# Antibody Fv substitutions at the interface with a Sphingomonas AlpA family protein

The target is an AlpA family phage regulatory protein from Sphingomonas, possibly a single domain of it: MSAANRIEGRAGGDAFEPISVRIPTAVAMTGFSRSRIYELIATGEIEIAKDRRSTLILVSSLREAVRRRIVARDLPIG

The starting binder is an antibody Fv: VH: DVQLKQSGSSLVQPSQSLSVTCTVSGFSLTSVSVHWVRQSPGKGLEWLGVIRSRGSTLYNAAFISRLSITKDNSKSQVFFKMNSLQARDTAIYYCARQDVRIGGPIGMDYWGQGTSVTVSS VL: DIQVTQTPSSLSASLGGKVTITCKTSQDVLDLLAWYQHKPGKGPRLLIHYASRLAPGIPSRFSGSGSGRDYSFSISNLEPEDIATYYCLQMILEWTFGGGTKLEIK

Co-folded model of the target and the binder:
Amino acid sequence: MSAANRIEGRAGGDAFEPISVRIPTAVAMTGFSRSRIYELIATGEIEIAKDRRSTLILVSSLREAVRRRIVARDLPIG
Amino acid sequence: DVQLKQSGSSLVQPSQSLSVTCTVSGFSLTSVSVHWVRQSPGKGLEWLGVIRSRGSTLYNAAFISRLSITKDNSKSQVFFKMNSLQARDTAIYYCARQDVRIGGPIGMDYWGQGTSVTVSS
Amino acid sequence: DIQVTQTPSSLSASLGGKVTITCKTSQDVLDLLAWYQHKPGKGPRLLIHYASRLAPGIPSRFSGSGSGRDYSFSISNLEPEDIATYYCLQMILEWTFGGGTKLEIK
């Protein structure tokens, strides 16, 4: 079975994670403020696509941004 | 050595397409965003779009119907294509790097040398 | 679309003087605003990011301030190398440059 090619437009099962989310959902999922989400989009860490007027955040980029904060430590201001 | 090298200058006839290749070195395309900006006599600098580290794109709405940015990470190349050029599209076209890192500067830090594009009949 | 209005479009000033350039945006850009210097024959140079932070290697005679929809950029102790065109850049989603300010030293 080639699941990637089996049915275009056919939704996967409940085990599939969302490919993208809207900004309010990204805020809720991560605990980042709305301002912080826009900042991370501007720095290029969080990737987006536009659907008409809606901004869709690529979930894989959102996860990586959170992961980097978990393993990264802030350096002293110096 | 961080470098962005662009394909050379073009003379383009009206309604034709522009293709510019930006070849990068000193960094991986999987760790940066690459932006395209043009400088025209009438409008100064104008942001055209971006291809991000994971391959997603965002375009200036004024250009979205005729602009395509793609890349090949293994060849360290970014491809800019713009269709249906007219005289007002005469400009210098730049690719520019934005390094994606925690605590880094926001914005474009390294720029290609520019590709001069003249649209004439 | 976020509209960016940069004023003035041109400036003339004396060596050692100070100039100020402003950018107004049509909506709050959350301090996601940068200032660039552009000289003929060269790519633009990042001076200020996050509205007020100096980019690496930029002298402190360059400064930025503002918030919300109103931002300012200043150059103190003007030097001949400061002859350039200056641009603000807003970075909410689709990026937008201001119209530019051509600085001349008299």

The site combines a helical face bearing target Tyr38, Glu39, Ala42 and Thr43, a loop through Gly44 and Glu45, a strand from Glu47 to Lys50, and another helix bearing Ser61, Arg68 and Arg69. The VL loops cover the helical face, CDR-H2 lies along the strand, and CDR-H3 reaches from Ala42 to Arg69.

Numbering is sequential along each chain. Binder residues are marked VH or VL, and unmarked residues belong to the target. All structures and effects on binding described here come from computation, not experiment.

## The VH loops, from Arg68 to the strand

The first mutant carries VH V100K, replacing a CDR-H3 valine that rests against Gly44 and Glu45. Predicted affinity is higher, and this becomes the best design so far. The lysine keeps that packing, and its backbone gains a hydrogen bond to Arg68. A positive charge near Glu45 plausibly helps, although no salt bridge appears. VH Gln98 meanwhile loses its hydrogen bonds to the target backbone.

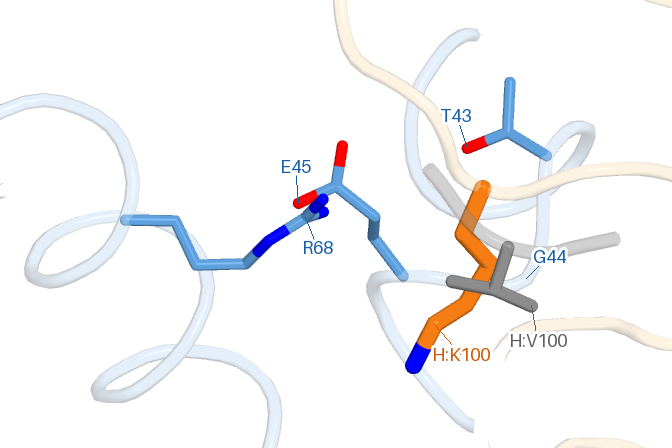
VH V100K beside target Thr43, Gly44, Glu45 and Arg68, with the old side chain in gray, the new one in orange and target residues in blue. Dashes in these pictures mark polar contacts in a single prediction; the text counts only contacts that most of the models share.

VH R54H replaces a CDR-H2 arginine that packs against Glu47, Ser60 and Ser61. Its backbone hydrogen-bonds to Glu47, and its side chain to the backbone of Ser60. The mutant has much lower predicted affinity. Histidine contacts only Glu47, and a side-chain hydrogen bond replaces the backbone one. The polar ring may seat the loop less well against the strand.

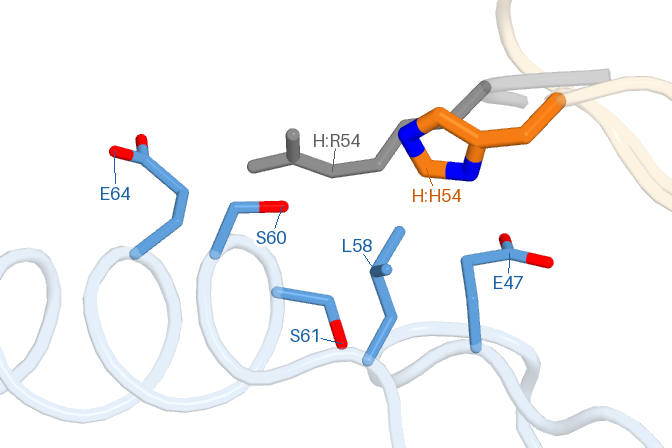
VH R54H with target Glu47, Leu58, Ser60, Ser61 and Glu64.

VH Arg101 only grazes Arg68. With VH R101F, predicted affinity is far lower. Phenylalanine makes the same marginal contact, while the bond from VH Lys100 to Arg68 disappears. Such a light contact hardly explains the loss, so the effect may be indirect.

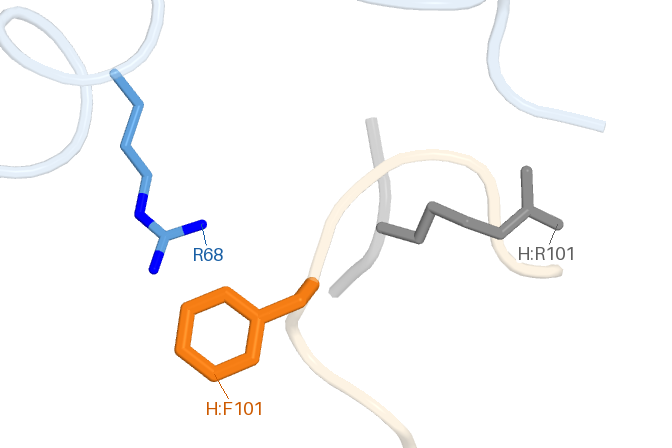
VH R101F near target Arg68.

VH R101E reverses the charge of the same arginine, at the fringe of Arg68. Predicted affinity is again much lower. Glutamate finds no stable partner, despite the positive charge nearby. Taken together, the two substitutions suggest that arginine contributes through loop shape or overall charge.

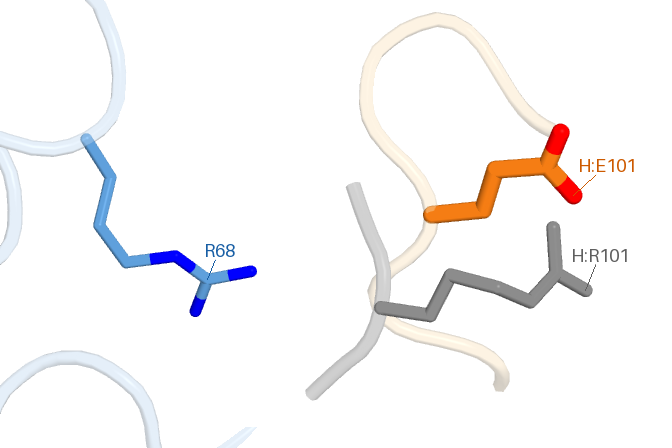
VH R101E near target Arg68.

In CDR-H2, VH S56Y replaces a serine that packs against Glu47 and hydrogen-bonds to it. The result is lower predicted affinity. Tyrosine touches Glu47 and target Leu58, but the serine's bond is gone, as are those from VH Ser53 and the VH Arg54 backbone to Glu47. VH Arg54 gains a salt bridge with Glu64. The bulky ring probably disrupts the close arrangement of donors around Glu47.

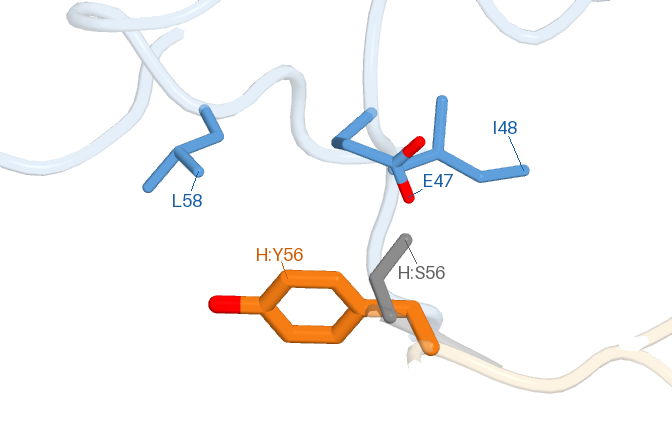
VH S56Y with target Glu47, Ile48 and Leu58.

VH L58V shortens a leucine that lightly brushes Ile48 and Lys50. Predicted affinity is far lower than for the best design so far. Valine actually packs against Ile48, so the contacts offer no clear explanation.

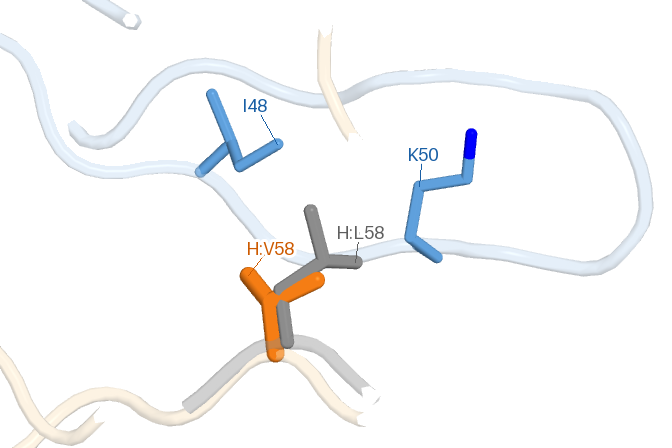
VH L58V with target Ile48 and Lys50.

## The helical contacts of VL and CDR-H3

VL I92E introduces an acid in CDR-L3, where isoleucine lies against Tyr38. This mutant has much lower predicted affinity, and its complex cannot be modelled with confidence. A charged group is probably a poor substitute for a hydrocarbon surface against the aromatic ring.

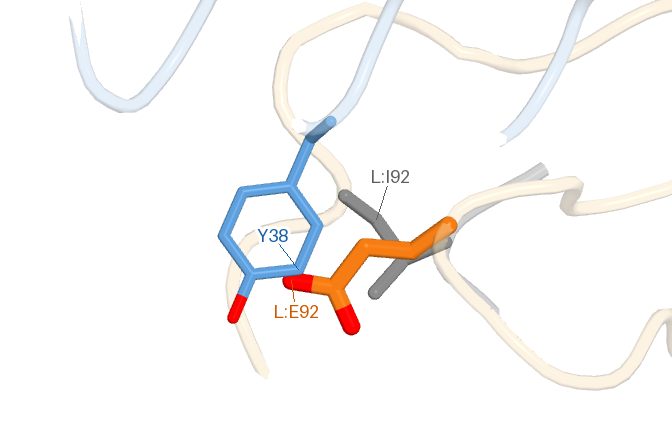
VL I92E beside target Tyr38.

VH Ile106, in CDR-H3, packs against Glu39 and Thr43. The substitution VH I106P gives lower predicted affinity. Proline touches Ala42 and Thr43 instead, and in CDR-H2, VH Arg54 loses its hydrogen bonds to Glu47 and Ser60. The shorter, rigid residue may shift how the whole Fv sits.

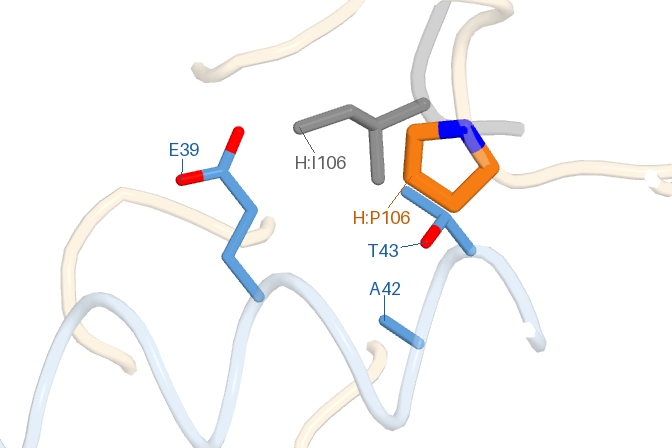
VH I106P with target Glu39, Ala42 and Thr43.

VL L30F enlarges a CDR-L1 leucine that contacts Tyr38. Predicted affinity is much lower. The ring reaches Ser35 as well as Tyr38, but VH Ser53 and VH Arg54 lose their hydrogen bonds to Glu47. Extra bulk at this end of the site may pull the other end out of register.

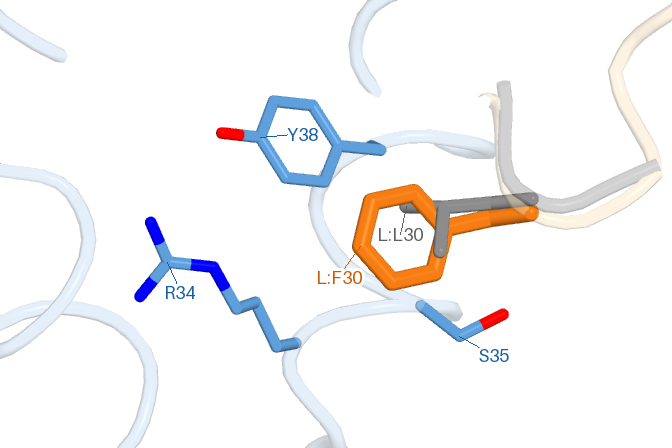
VL L30F with target Arg34, Ser35 and Tyr38.

VH I102Y places an aromatic ring where isoleucine nestles against Arg68 and Arg69. For this mutant, predicted affinity is far lower. Tyrosine retains only Arg68, and VH Lys100 no longer packs against Glu45. A compact aliphatic group seems to fit the arginines' hydrocarbon stems better.

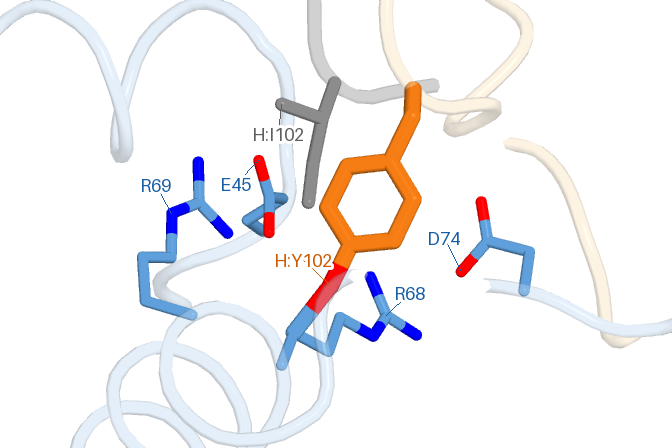
VH I102Y with target Glu45, Arg68, Arg69 and Asp74.

VL Y50F removes the hydroxyl from a CDR-L2 tyrosine that lies against Glu39. Predicted affinity is much lower, and no reliable binding arrangement emerges. The hydroxyl bonds to Glu39 in the starting design, though not in the best design so far. A polar group beside this carboxylate may matter even so.

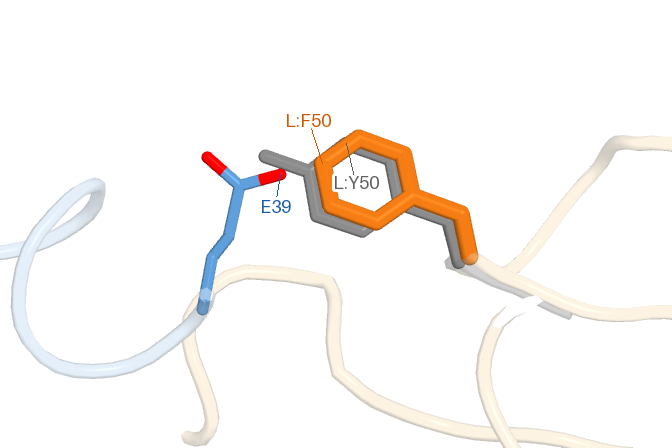
VL Y50F, laid onto the earlier design's pose, beside target Glu39.

VL L93G strips away a CDR-L3 side chain that contacts Tyr38 and Ile41. Far lower predicted affinity results, and the placement of the Fv is uncertain. Glycine would leave this hydrophobic patch uncovered and could also loosen the loop.

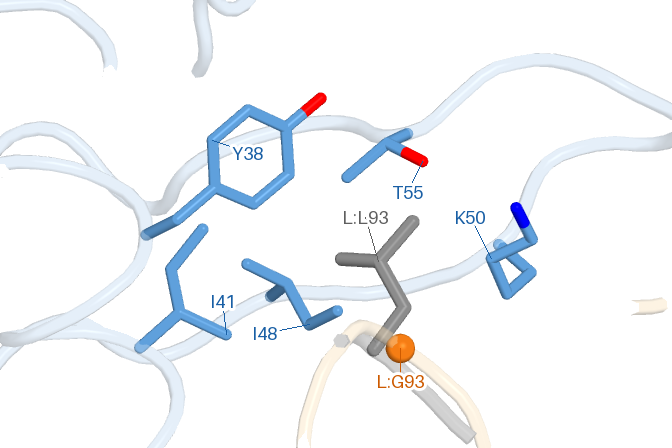
VL L93G, laid onto the earlier design's pose, with target Tyr38, Ile41, Ile48, Lys50 and Thr55.

## CDR-H2 and the Glu47 strand

The best design so far still carries only VH V100K. VH R54L changes the arginine that touches Glu47, Ser60 and Ser61 and hydrogen-bonds to the first two. Predicted affinity is higher, and the substitution is carried forward. Leucine gives up both serines but keeps the packing and the backbone bond to Glu47, while VH Ser53 regains its own backbone bond there. Since histidine also loses the serines, the difference probably lies in leucine preserving the backbone fit.

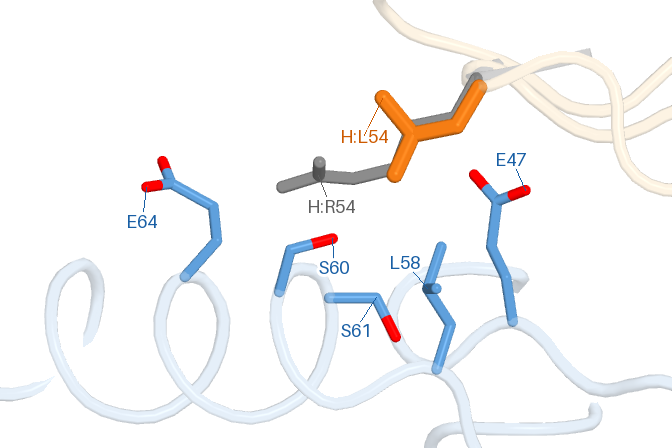
VH R54L with target Glu47, Leu58, Ser60, Ser61 and Glu64.

On this background, VH R52Y replaces an arginine that packs against Gly44 and Glu47 and hydrogen-bonds to the backbone of Ile48. The mutant has higher predicted affinity and becomes the best design so far. Tyrosine lacks that bond but lies against all three residues. VH Leu54 now reaches target Leu58 and Ser61, and VH Leu58 packs against Ile48. The broad ring appears to settle the loop more closely onto the strand.

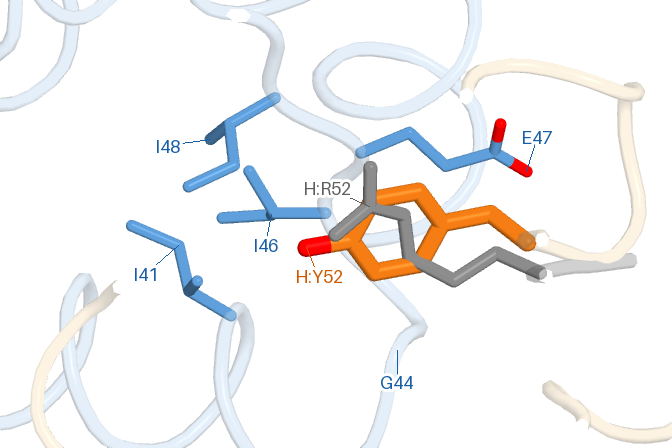
VH R52Y with target Ile41, Gly44, Ile46, Glu47 and Ile48.

VH Y52S exchanges that tyrosine, with its contacts to Gly44, Glu47 and Ile48, for a small polar residue. Predicted affinity is much lower. Serine hydrogen-bonds to Glu47, but the ring's packing is lost, along with the backbone bonds from VH Ser53 and VH Leu54 to Glu47. The three residues compared here suggest that filling the space matters more than a side-chain hydrogen bond.

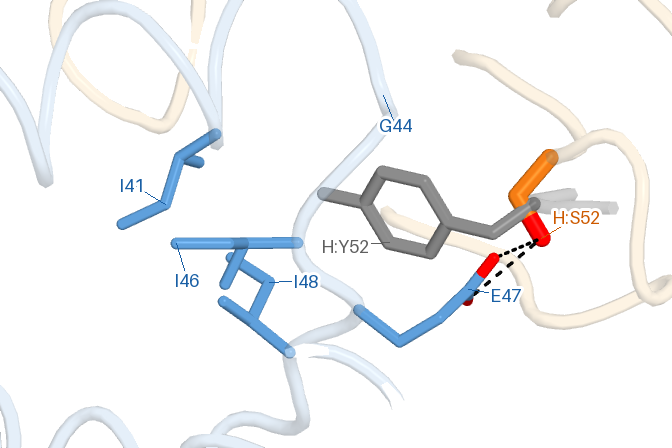
VH Y52S with target Ile41, Gly44, Ile46, Glu47 and Ile48.

## The interface as a whole

The best design overall combines VH V100K, R54L and R52Y, with VL unchanged. Its predicted affinity is far higher than that of the starting Fv, and its interface is modelled with confidence.

Its sequence is: VH: DVQLKQSGSSLVQPSQSLSVTCTVSGFSLTSVSVHWVRQSPGKGLEWLGVIYSLGSTLYNAAFISRLSITKDNSKSQVFFKMNSLQARDTAIYYCARQDKRIGGPIGMDYWGQGTSVTVSS VL: DIQVTQTPSSLSASLGGKVTITCKTSQDVLDLLAWYQHKPGKGPRLLIHYASRLAPGIPSRFSGSGSGRDYSFSISNLEPEDIATYYCLQMILEWTFGGGTKLEIK

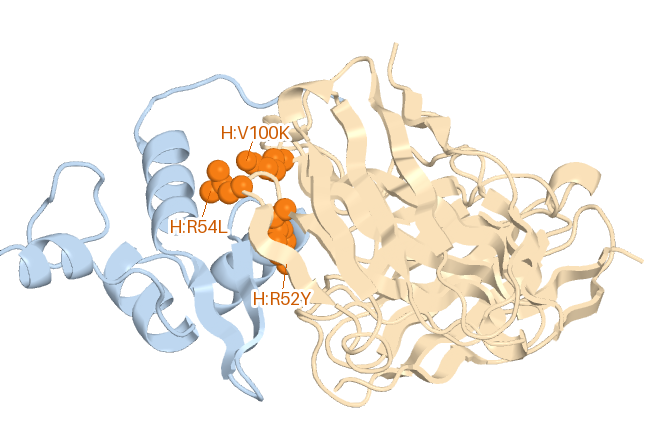
The whole final complex, with the target in pale blue, the binder in pale orange and side chains that differ from the start as orange spheres.

Along the strand, the predictions favor a CDR-H2 loop that surrounds Glu47 with hydrogen bonds, from VH Ser53, VH Ser56 and the backbone at VH positions 53 and 54. Around these, they favor tyrosine at VH position 52 and leucine at VH positions 54 and 58. In CDR-H3, they favor VH Lys100 beside Glu45, VH Ile102 against Arg68 and Arg69, and VH Ile106 on the helical face. VH Arg101 is best retained despite its minimal contact.

On the VL side, the predictions favor aliphatic side chains around Tyr38 and Ile41, as supplied by VL Leu30, Ile92 and Leu93, with the hydroxyl of VL Tyr50 beside Glu39.

They disfavor aromatic bulk at VH positions 56 and 102 and VL position 30, and smaller side chains at VH positions 52 and 58 and VL position 93. Histidine at VH position 54, proline at VH position 106 and an acid against Tyr38 are also best avoided. A new local contact is no assurance of higher predicted affinity, particularly when it comes at the cost of the hydrogen bonds to Glu47.